# Mutating a minibinder against single-stranded DNA-binding protein

The target is the SSB domain of single-stranded DNA-binding protein from Thermus aquaticus.

Target sequence: LNQVFLIGTLTARPDMRYTPGGLAILDLNLAGQDAFTDESGQEREVPWYHRVRLLGRQAEMWGDLLEKGQLIFVEGRLEYRQWEKDGEKKSEVQVRAEFIDPLE

Starting binder sequence: SVREQENALRVVARSLVAVVKKNIGDKERSLRELGEVLEAARREYGSNPVLFGNMKAIYEELVKVALR

Backbone model:
Amino acid sequence: LNQVFLIGTLTARPDMRYTPGGLAILDLNLAGQDAFTDESGQEREVPWYHRVRLLGRQAEMWGDLLEKGQLIFVEGRLEYRQWEKDGEKKSEVQVRAEFIDPLE
Amino acid sequence: SVREQENALRVVARSLVAVVKKNIGDKERSLRELGEVLEAARREYGSNPVLFGNMKAIYEELVKVALR
Repeated sequence: LNQVFLIGTLTARPDMRYTPGGLAILDLNLAGQDAFTDESGQEREVPWYHRVRLLGRQAEMWGDLLEKGQLIFVEGRLEYRQWEKDGEKKSEVQVRAEFIDPLE
Repeated sequence: SVREQENALRVVARSLVAVVKKNIGDKERSLRELGEVLEAARREYGSNPVLFGNMKAIYEELVKVALR
């Protein structure tokens, strides 16, 4: 089972690009808040940040429509990505979106 | 099965989102219709407390959005 649901705000303009084969890639930076009560009894919020990647037709549909500051819903899965930068191997867990929808 | 549970959660979550989008600006209608979706989900999935609990968690977050 690998399923993720997020509601958060875009912290930057989405980044649209294409693979050599023409597959659309939309990269999103999403932020939200988790609430908890600290040891002193005060309510606090802790920010979270996740990278979200949307592919294909949905990426094309949302690529020019989503803006920094929009509240969005994301449904997808965790994806382990690996790549190389400047001769170094890198890895990161990102959210692969299967469905995105603006909530405002 | 795991796949069936993933699909059920996806369907209910997307239904809840659709209610919020359809009723932007109408908090009373949003809350009422969100409740109707959750109650239908309780009738169908309430015997699976983990699955229904996850549906309810998404509902609770979307209630907060509707009240913004």

No experimental measurements underlie the structures or binding outcomes here; all are computed predictions.

## Step 1: p.Glu6Ile, p.Ala13Tyr, p.Glu61Trp, p.Arg68Trp

How does a variant with these four mutations fare against the target compared with the baseline, here the starting design?

It is predicted to fare far worse. In the baseline, binder Glu6 hydrogen-bonds to target Asn2 and Gln3, and binder Arg68 forms a salt bridge with target Glu104. The replacements remove both charges, but the variant has no reliable modelled pose to show which change matters.

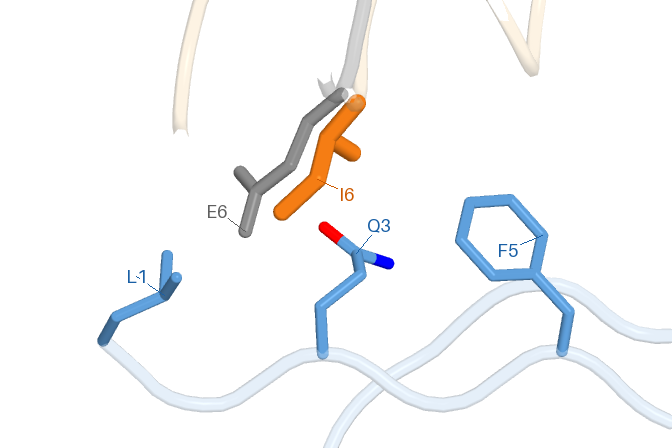
The p.Glu6Ile site near target Leu1, Gln3 and Phe5, with the old binder overlaid on the new pose (old side chain gray, new orange, target residues blue). Only one of the repeated predictions is pictured each time, with dashes for its possible hydrogen bonds; the description keeps to bonds found in a majority of the models.

## Step 2: p.Val2Ile, p.Glu6Phe, p.Ala13Val, p.Val20Tyr

Would you expect this set of mutations to destabilise the binder–target complex?

Yes, the complex is predicted to be less stable. Binder position 6 again loses a side chain able to hydrogen-bond to the start of the target chain. That may contribute, though the variant cannot be placed with confidence.

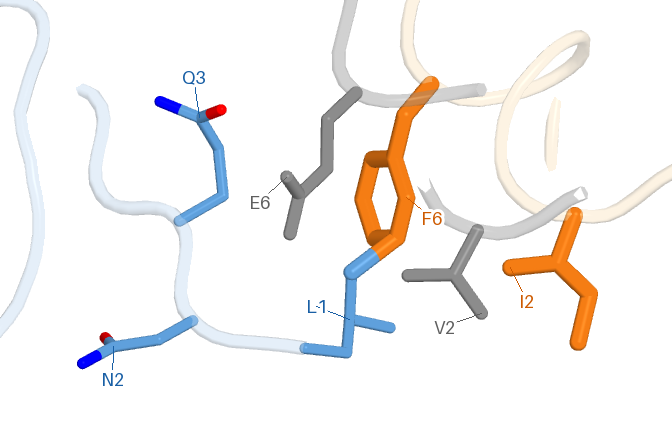
The p.Glu6Phe and p.Val2Ile sites beside target Leu1, Asn2 and Gln3.

## Step 3: p.Arg10Lys, p.Lys21Arg, p.Val50Ala

Relative to the baseline, is this triple mutant a tighter or a looser binder?

Neither; predicted affinity is about the same, and the baseline stays. Binder Lys10 keeps arginine's salt bridge to target Glu98, loses the one to Glu75 and sits near the target's like-charged Arg77. Binder Arg21 still pairs with target Asp101 and adds a hydrogen bond to the Pro102 backbone, while binder position 50 makes no lasting contact. Small gains and losses may cancel.

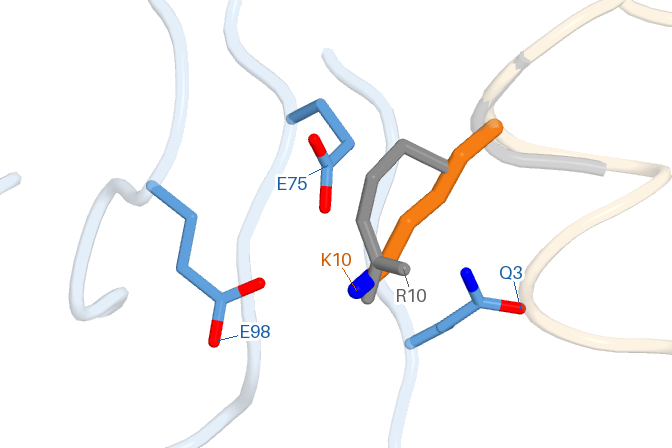
The p.Arg10Lys site with target Gln3, Glu75 and Glu98.

## Step 4: p.Arg10His, p.Val65Met

How does the binder fare with p.Arg10His and p.Val65Met?

Worse than the baseline, by prediction, and with no dependable pose. Short, mostly neutral histidine probably cannot replace the salt bridges from binder Arg10 to target Glu75 and Glu98. Methionine might also crowd the spot where binder Val65 meets target Ile7, Leu71 and Leu103.

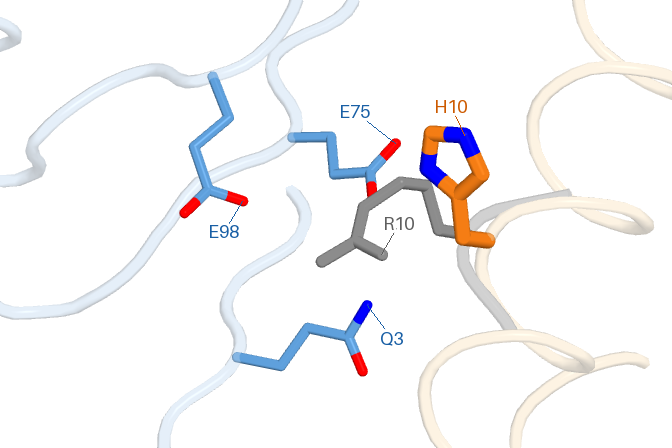
The p.Arg10His site with target Gln3, Glu75 and Glu98.

## Step 5: p.Glu6Gln, p.Ala13Trp, p.Ile24Arg

Are p.Glu6Gln, p.Ala13Trp and p.Ile24Arg likely to destabilise the complex?

No, they are predicted to stabilise it, and this variant becomes the baseline. In the binder's first helix, Ala13 reaches only target Phe5, whereas Trp13 spreads across Phe5, Ile7, Phe73 and Glu75. Its broad ring plausibly suits this largely hydrophobic face of the target's strands.

Binder Gln6 hydrogen-bonds to target Gln3. In a binder loop, Arg24 keeps isoleucine's contact with target Glu104 and adds a hydrogen bond to the Leu103 backbone. Because the three mutations arrive together, none can take sole credit.

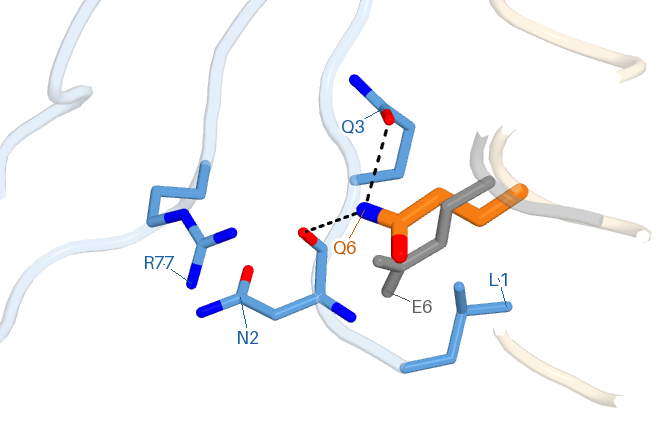
The p.Glu6Gln site with target Leu1, Asn2, Gln3 and Arg77.

## Step 6: p.Val2Asp, p.Arg10Lys

Do p.Val2Asp and p.Arg10Lys make binding tighter or looser than in the new baseline?

Tighter, as predicted, and both are carried forward. Binder Asp2 only grazes target Leu1, against which valine rests, and binder Lys10 forms a salt bridge with target Glu98 in place of arginine's with Glu75. Position 10 thus stays positive beside an acidic patch, but the contacts do not clearly explain the gain.

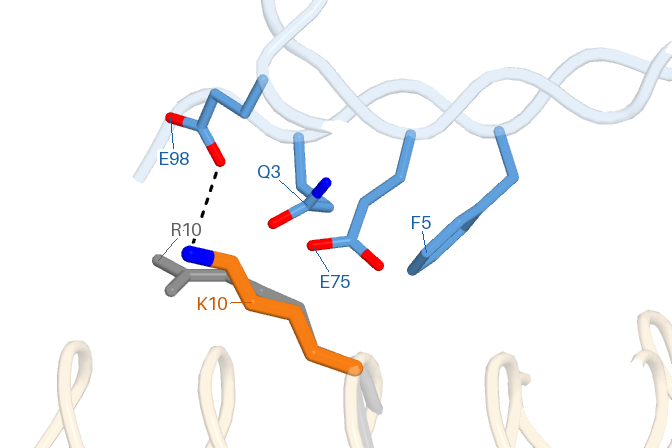
The p.Arg10Lys site with target Gln3, Phe5, Glu75 and Glu98.

## Step 7: p.Gln5Phe, p.Lys27Arg, p.Leu62Phe

How does this combination compare with the baseline against the target?

It is computed to fare far worse. Binder Gln5 and Lys27 have no persistent target contacts to lose, while Leu62, in the third helix, lies against target Phe73. Without a trustworthy pose for the variant, the cause remains open.

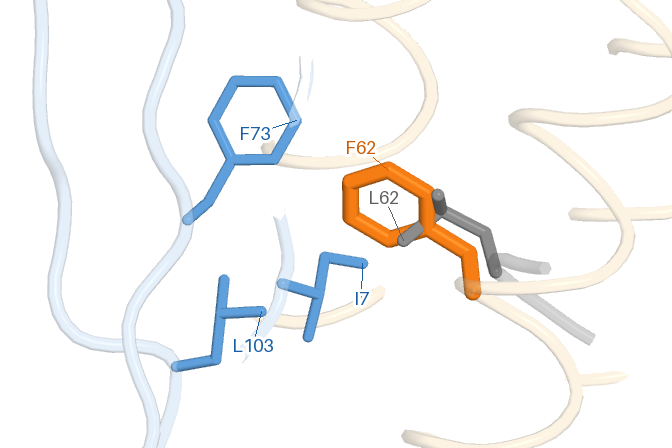
The p.Leu62Phe site with target Ile7, Phe73 and Leu103.

## Step 8: p.Gln6Thr, p.Trp13Tyr, p.Glu61Trp

Would you expect p.Gln6Thr, p.Trp13Tyr and p.Glu61Trp to destabilise the complex?

Yes, predicted stability falls sharply, and no convincing pose emerges. Threonine may be too short to reproduce the hydrogen bond from binder Gln6 to target Gln3. Tyrosine, smaller than tryptophan and tipped with a hydroxyl, may cover target Phe5, Ile7 and Phe73 less well.

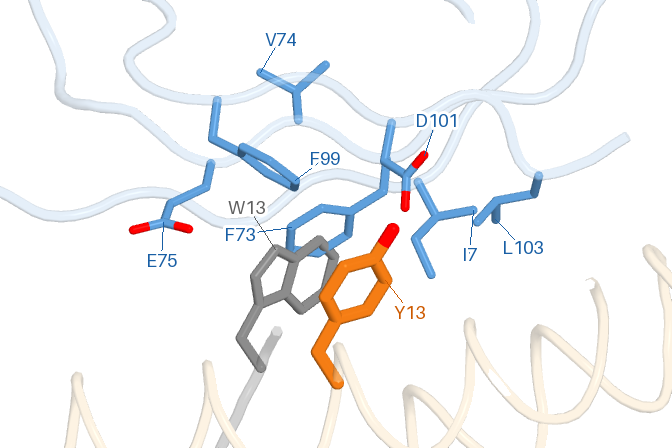
The p.Trp13Tyr site with target residues including Ile7, Phe73, Val74 and Glu75.

## Step 9: p.Val20Met, p.Asn48Asp, p.Leu62Phe

Is the variant with p.Val20Met, p.Asn48Asp and p.Leu62Phe a tighter or a looser binder than the baseline?

Looser, according to the prediction. Binder Met20 settles against target Phe73 and Leu103, which valine only brushes, and binder Phe62 adds target Ile7 to its contact with Phe73. Binder Asp48 stays off the interface. Meanwhile, binder Arg24 loses its hydrogen bond to target Leu103 and its packing against Glu104, which may offset the new hydrophobic contacts.

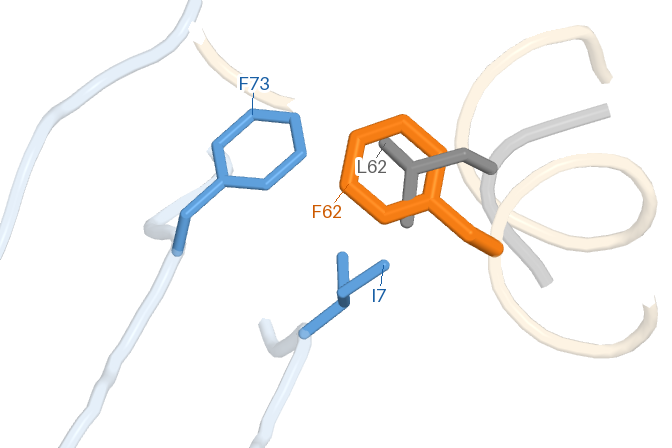
The p.Leu62Phe site with target Ile7 and Phe73.

## Step 10: p.Lys10His, p.Trp13Tyr, p.Arg68Lys

Could you describe briefly how this variant fares beside the baseline?

It fares far worse in the prediction, and its placement is uncertain. Histidine probably forfeits the salt bridge from binder Lys10 to target Glu98, and tyrosine again replaces the broad ring of binder Trp13. Neither effect can be separated from changing binder Arg68, which rests on target Leu71.

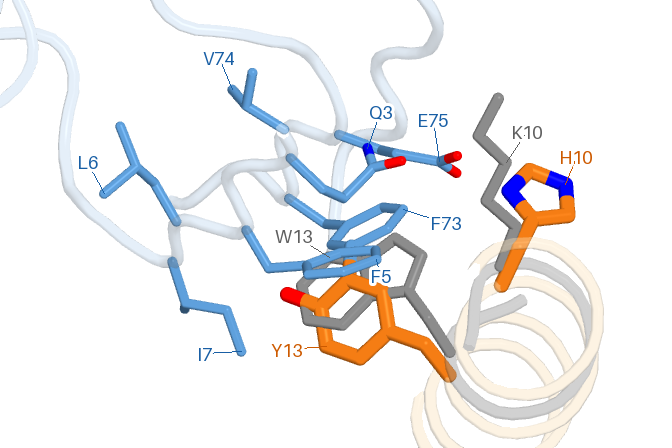
The p.Trp13Tyr and p.Lys10His sites with target residues including Gln3, Phe5, Ile7, Phe73 and Glu75.

## Step 11: p.Leu16Met, p.Val20Met, p.Asn48Asp, p.Leu62Phe

Should these four mutations together destabilise the complex?

No, the modelled complex is more stable, and all four enter the baseline. Binder Met20 now lies against target Phe73, and binder Phe62 against target Ile7 and Phe73, adding nonpolar surface over the strands.

This variant differs from that of step 9 only by p.Leu16Met, so that mutation turns a loss into a gain in this setting. Yet neither leucine nor methionine at binder position 16 steadily touches the target. The effect is presumably indirect, perhaps through the packing of the binder's helices.

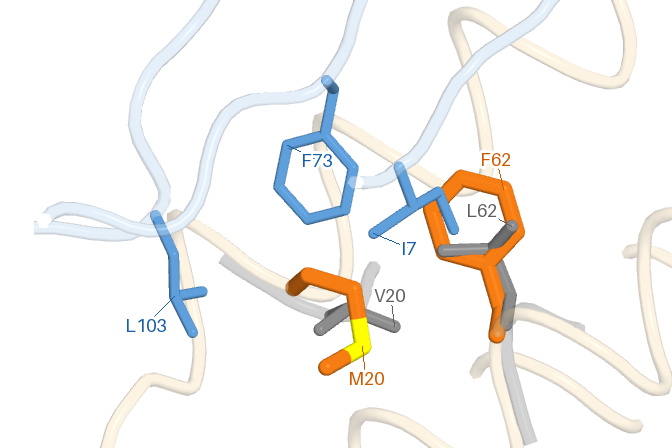
The p.Leu62Phe and p.Val20Met sites with target Ile7, Phe73 and Leu103.

## Step 12: p.Gln6Glu, p.Trp13Ala, p.Met20Val

Relative to the updated baseline, does restoring these three starting residues tighten or loosen binding?

It loosens predicted binding. Binder Ala13 touches target Phe5 and Phe73 but lacks tryptophan's reach to Leu6, Ile7 and Glu75. Binder Val20 loses target Phe73, and binder Glu6 hydrogen-bonds to the target's Asn2 backbone instead of Gln3. Thinner coverage of the strands may contribute, as may the charge at position 6.

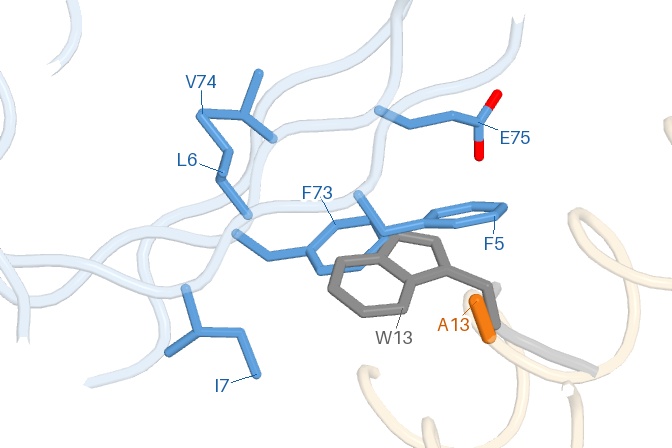
The p.Trp13Ala site with target Phe5, Leu6, Ile7, Phe73, Val74 and Glu75.

## Step 13: p.Trp13Tyr, p.Arg24Tyr, p.Arg68Val

How does a binder carrying p.Trp13Tyr, p.Arg24Tyr and p.Arg68Val fare against the target?

It is predicted to do far worse than the baseline, with no reliable pose. Tyrosine cannot form the salt bridge that binder Arg24 makes with target Glu104, and binder Val68 may fall short of target Leu71. Every variant with Tyr13 suffers a large loss, though always alongside other mutations.

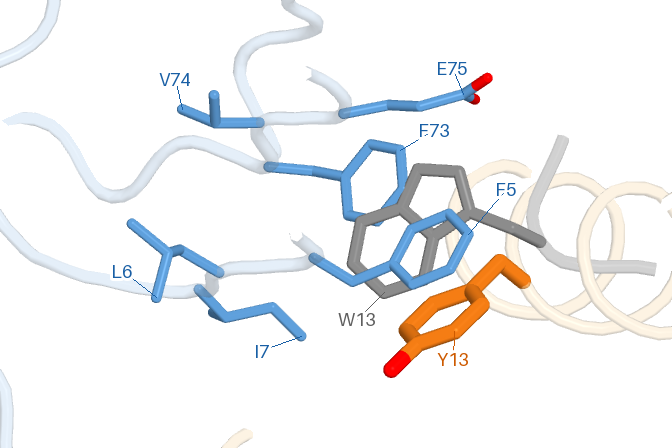
The p.Trp13Tyr site with target Phe5, Leu6, Ile7, Phe73, Val74 and Glu75.

## Step 14: p.Glu61Ile, p.Val65Phe

Would you expect p.Glu61Ile and p.Val65Phe to destabilise the complex?

Yes, the predicted destabilisation is large. Binder Ile61, like glutamate, only skims target Ile7, and binder Phe65 meets the same target residues as valine, Ile7 and Leu71. Elsewhere, binder Met20 loses target Phe73 and binder Arg68 loses target Leu71, although new hydrogen bonds form at the start of the target chain. The bulkier ring may displace its neighbours without finding new partners.

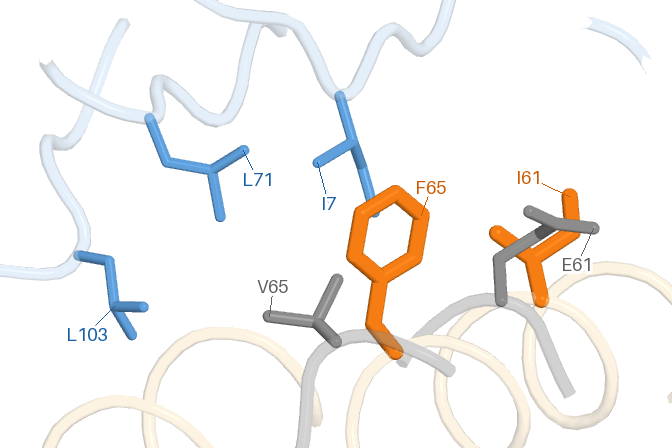
The p.Val65Phe and p.Glu61Ile sites with target Ile7, Leu71 and Leu103.

## Step 15: p.Gln6Glu, p.Lys10Arg, p.Trp13Ala, p.Met16Leu

Is a binder with these four reversions tighter or looser than the baseline?

It is computed to be looser. Binder Arg10 forms salt bridges with both target Glu75 and Glu98, but binder Arg14 loses its own with Glu75. Binder Ala13 gives up target Leu6, Ile7 and Glu75, and binder Met20 leaves target Phe73. The backbone hydrogen bonds regained at binder Glu6 apparently do not compensate.

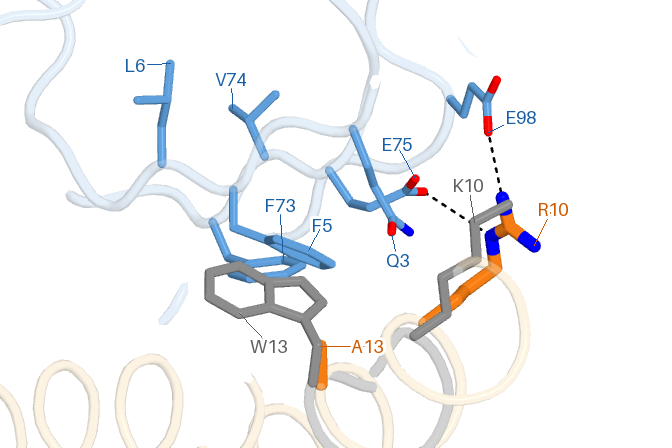
The p.Trp13Ala and p.Lys10Arg sites with target residues including Phe5, Phe73, Glu75 and Glu98.

## Step 16: p.Gln6Glu, p.Trp13Ala

How does the pair p.Gln6Glu and p.Trp13Ala fare compared with the baseline?

Far worse, by prediction. Binder Glu6 gains a salt bridge with target Arg77, but binder Lys10 now lies near that same positive residue. Binder Ala13 again covers less of the strands, and Met20 loses target Phe73. The drop exceeds those in steps 12 and 15, which include both mutations, suggesting that effects here do not simply add.

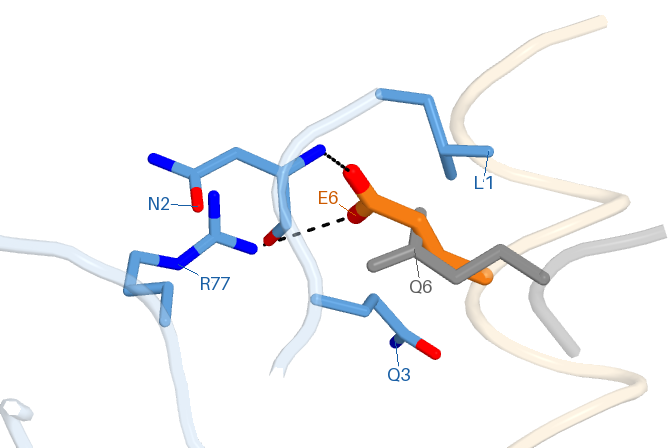
The p.Gln6Glu site with target Leu1, Asn2, Gln3 and Arg77.

## Step 17: p.Arg24Lys, p.Phe62His

Are p.Arg24Lys and p.Phe62His likely to destabilise the complex?

Yes, it is predicted to be much less stable, and the pose is unreliable. Lysine retains the charge with which binder Arg24 pairs with target Glu104, while histidine brings polarity to where binder Phe62 meets target Ile7 and Phe73. Histidine seems the likelier cause on chemical grounds, but it is not tested alone.

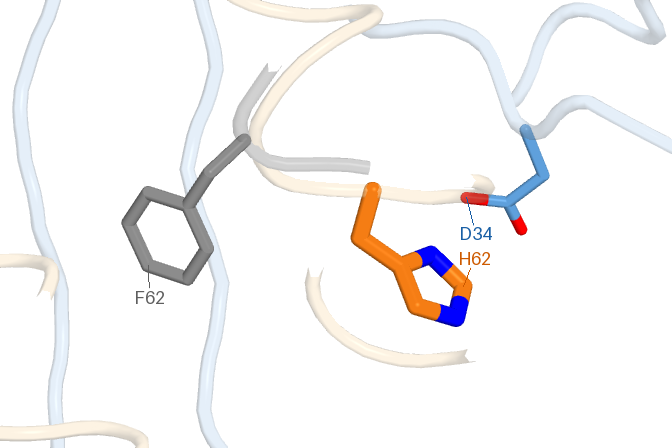
The p.Phe62His site with target Asp34, the old binder overlaid on the new pose.

## Step 18: p.Leu9Phe, p.Lys10His, p.Trp13Asn, p.Arg68Tyr

Does this variant hold the target more tightly or more loosely than the baseline does?

Much more loosely, as modelled. Binder Asn13 keeps only target Phe73 among tryptophan's partners. Binder His10 hydrogen-bonds to target Glu75 but lacks the salt bridge to Glu98, and binder Tyr68 loses target Leu71. Binder Phe9 merely keeps leucine's contact with target Phe5. Reduced packing and charge pairing probably both matter.

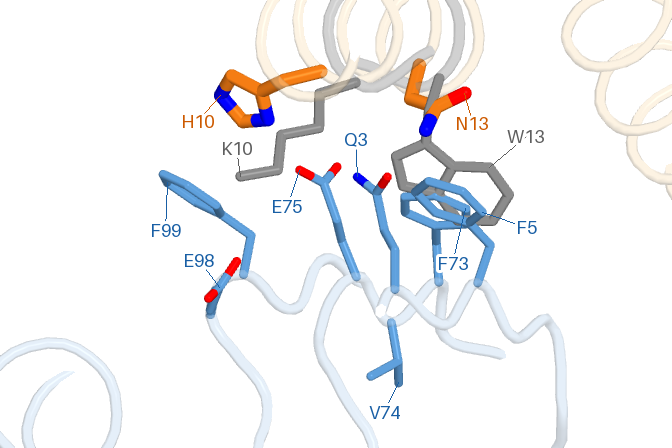
The p.Trp13Asn and p.Lys10His sites with target residues including Phe5, Phe73, Glu75, Glu98 and Phe99.

## Step 19: p.Gln6Glu, p.Lys10Arg, p.Met16Leu

In brief, how does the binder fare with p.Gln6Glu, p.Lys10Arg and p.Met16Leu?

It is predicted to fare far worse than the baseline. Binder Glu6 returns to backbone hydrogen bonding with target Asn2 and Gln3, binder Arg10 pairs with target Glu75 instead of Glu98, and binder Arg68 loses target Leu71. Binder Leu16 stays off the interface.

These modest shifts hardly explain so large a drop. Step 15 has the same mutations plus p.Trp13Ala and loses less, so the value of binder Trp13 appears to depend on the residues around it.

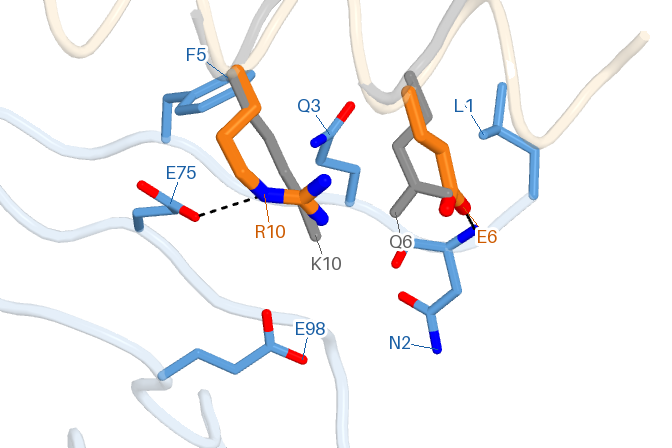
The p.Gln6Glu and p.Lys10Arg sites with target Leu1, Asn2, Gln3, Phe5, Glu75 and Glu98.

## What this target wants from a binder

The best design overall comes from step 11 and is predicted to bind far better than the start. It carries p.Val2Asp, p.Glu6Gln, p.Arg10Lys, p.Ala13Trp, p.Leu16Met, p.Val20Met, p.Ile24Arg, p.Asn48Asp and p.Leu62Phe.

Final binder sequence: SDREQQNALKVVWRSMVAVMKKNRGDKERSLRELGEVLEAARREYGSDPVLFGNMKAIYEEFVKVALR

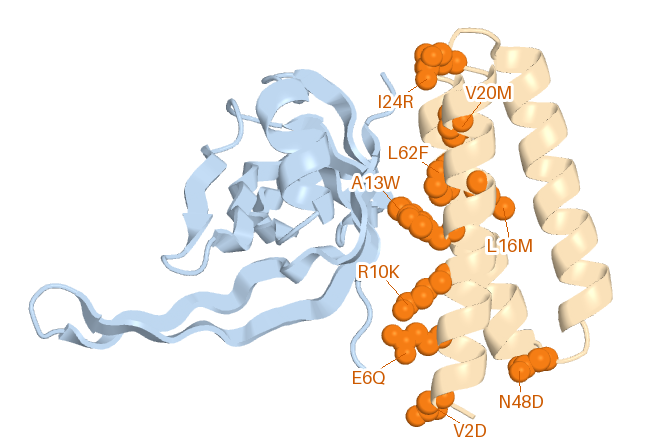
The whole final complex, with the target pale blue, the binder pale orange and side chains that differ from the start as orange spheres.

The predictions favor hydrophobic cover over target Phe5, Ile7, Leu71 and Phe73. Binder Trp13 spans much of this patch, joined by Leu9, Val17 and Met20 from the first helix, Ile58, Phe62 and Val65 from the third, and the terminal Arg68.

Around that patch, they favor positive side chains facing the target's acids: binder Lys10 with Glu98, Arg14 with Glu75, Lys21 with Asp101 and Arg24 with Glu104. They also favor neutral, hydrogen-bonding glutamine at binder position 6, beside target Gln3, and Met16 as a companion to binder Met20 and Phe62.

They disfavor variants that replace binder Gln6 or carry tyrosine or asparagine at 13, histidine at 10 or 62, a bulky hydrophobic residue at 61, or methionine or phenylalanine at 65. Because these mutations come in groups, the preferences apply most safely to combinations, and an added contact alone does not promise tighter predicted binding.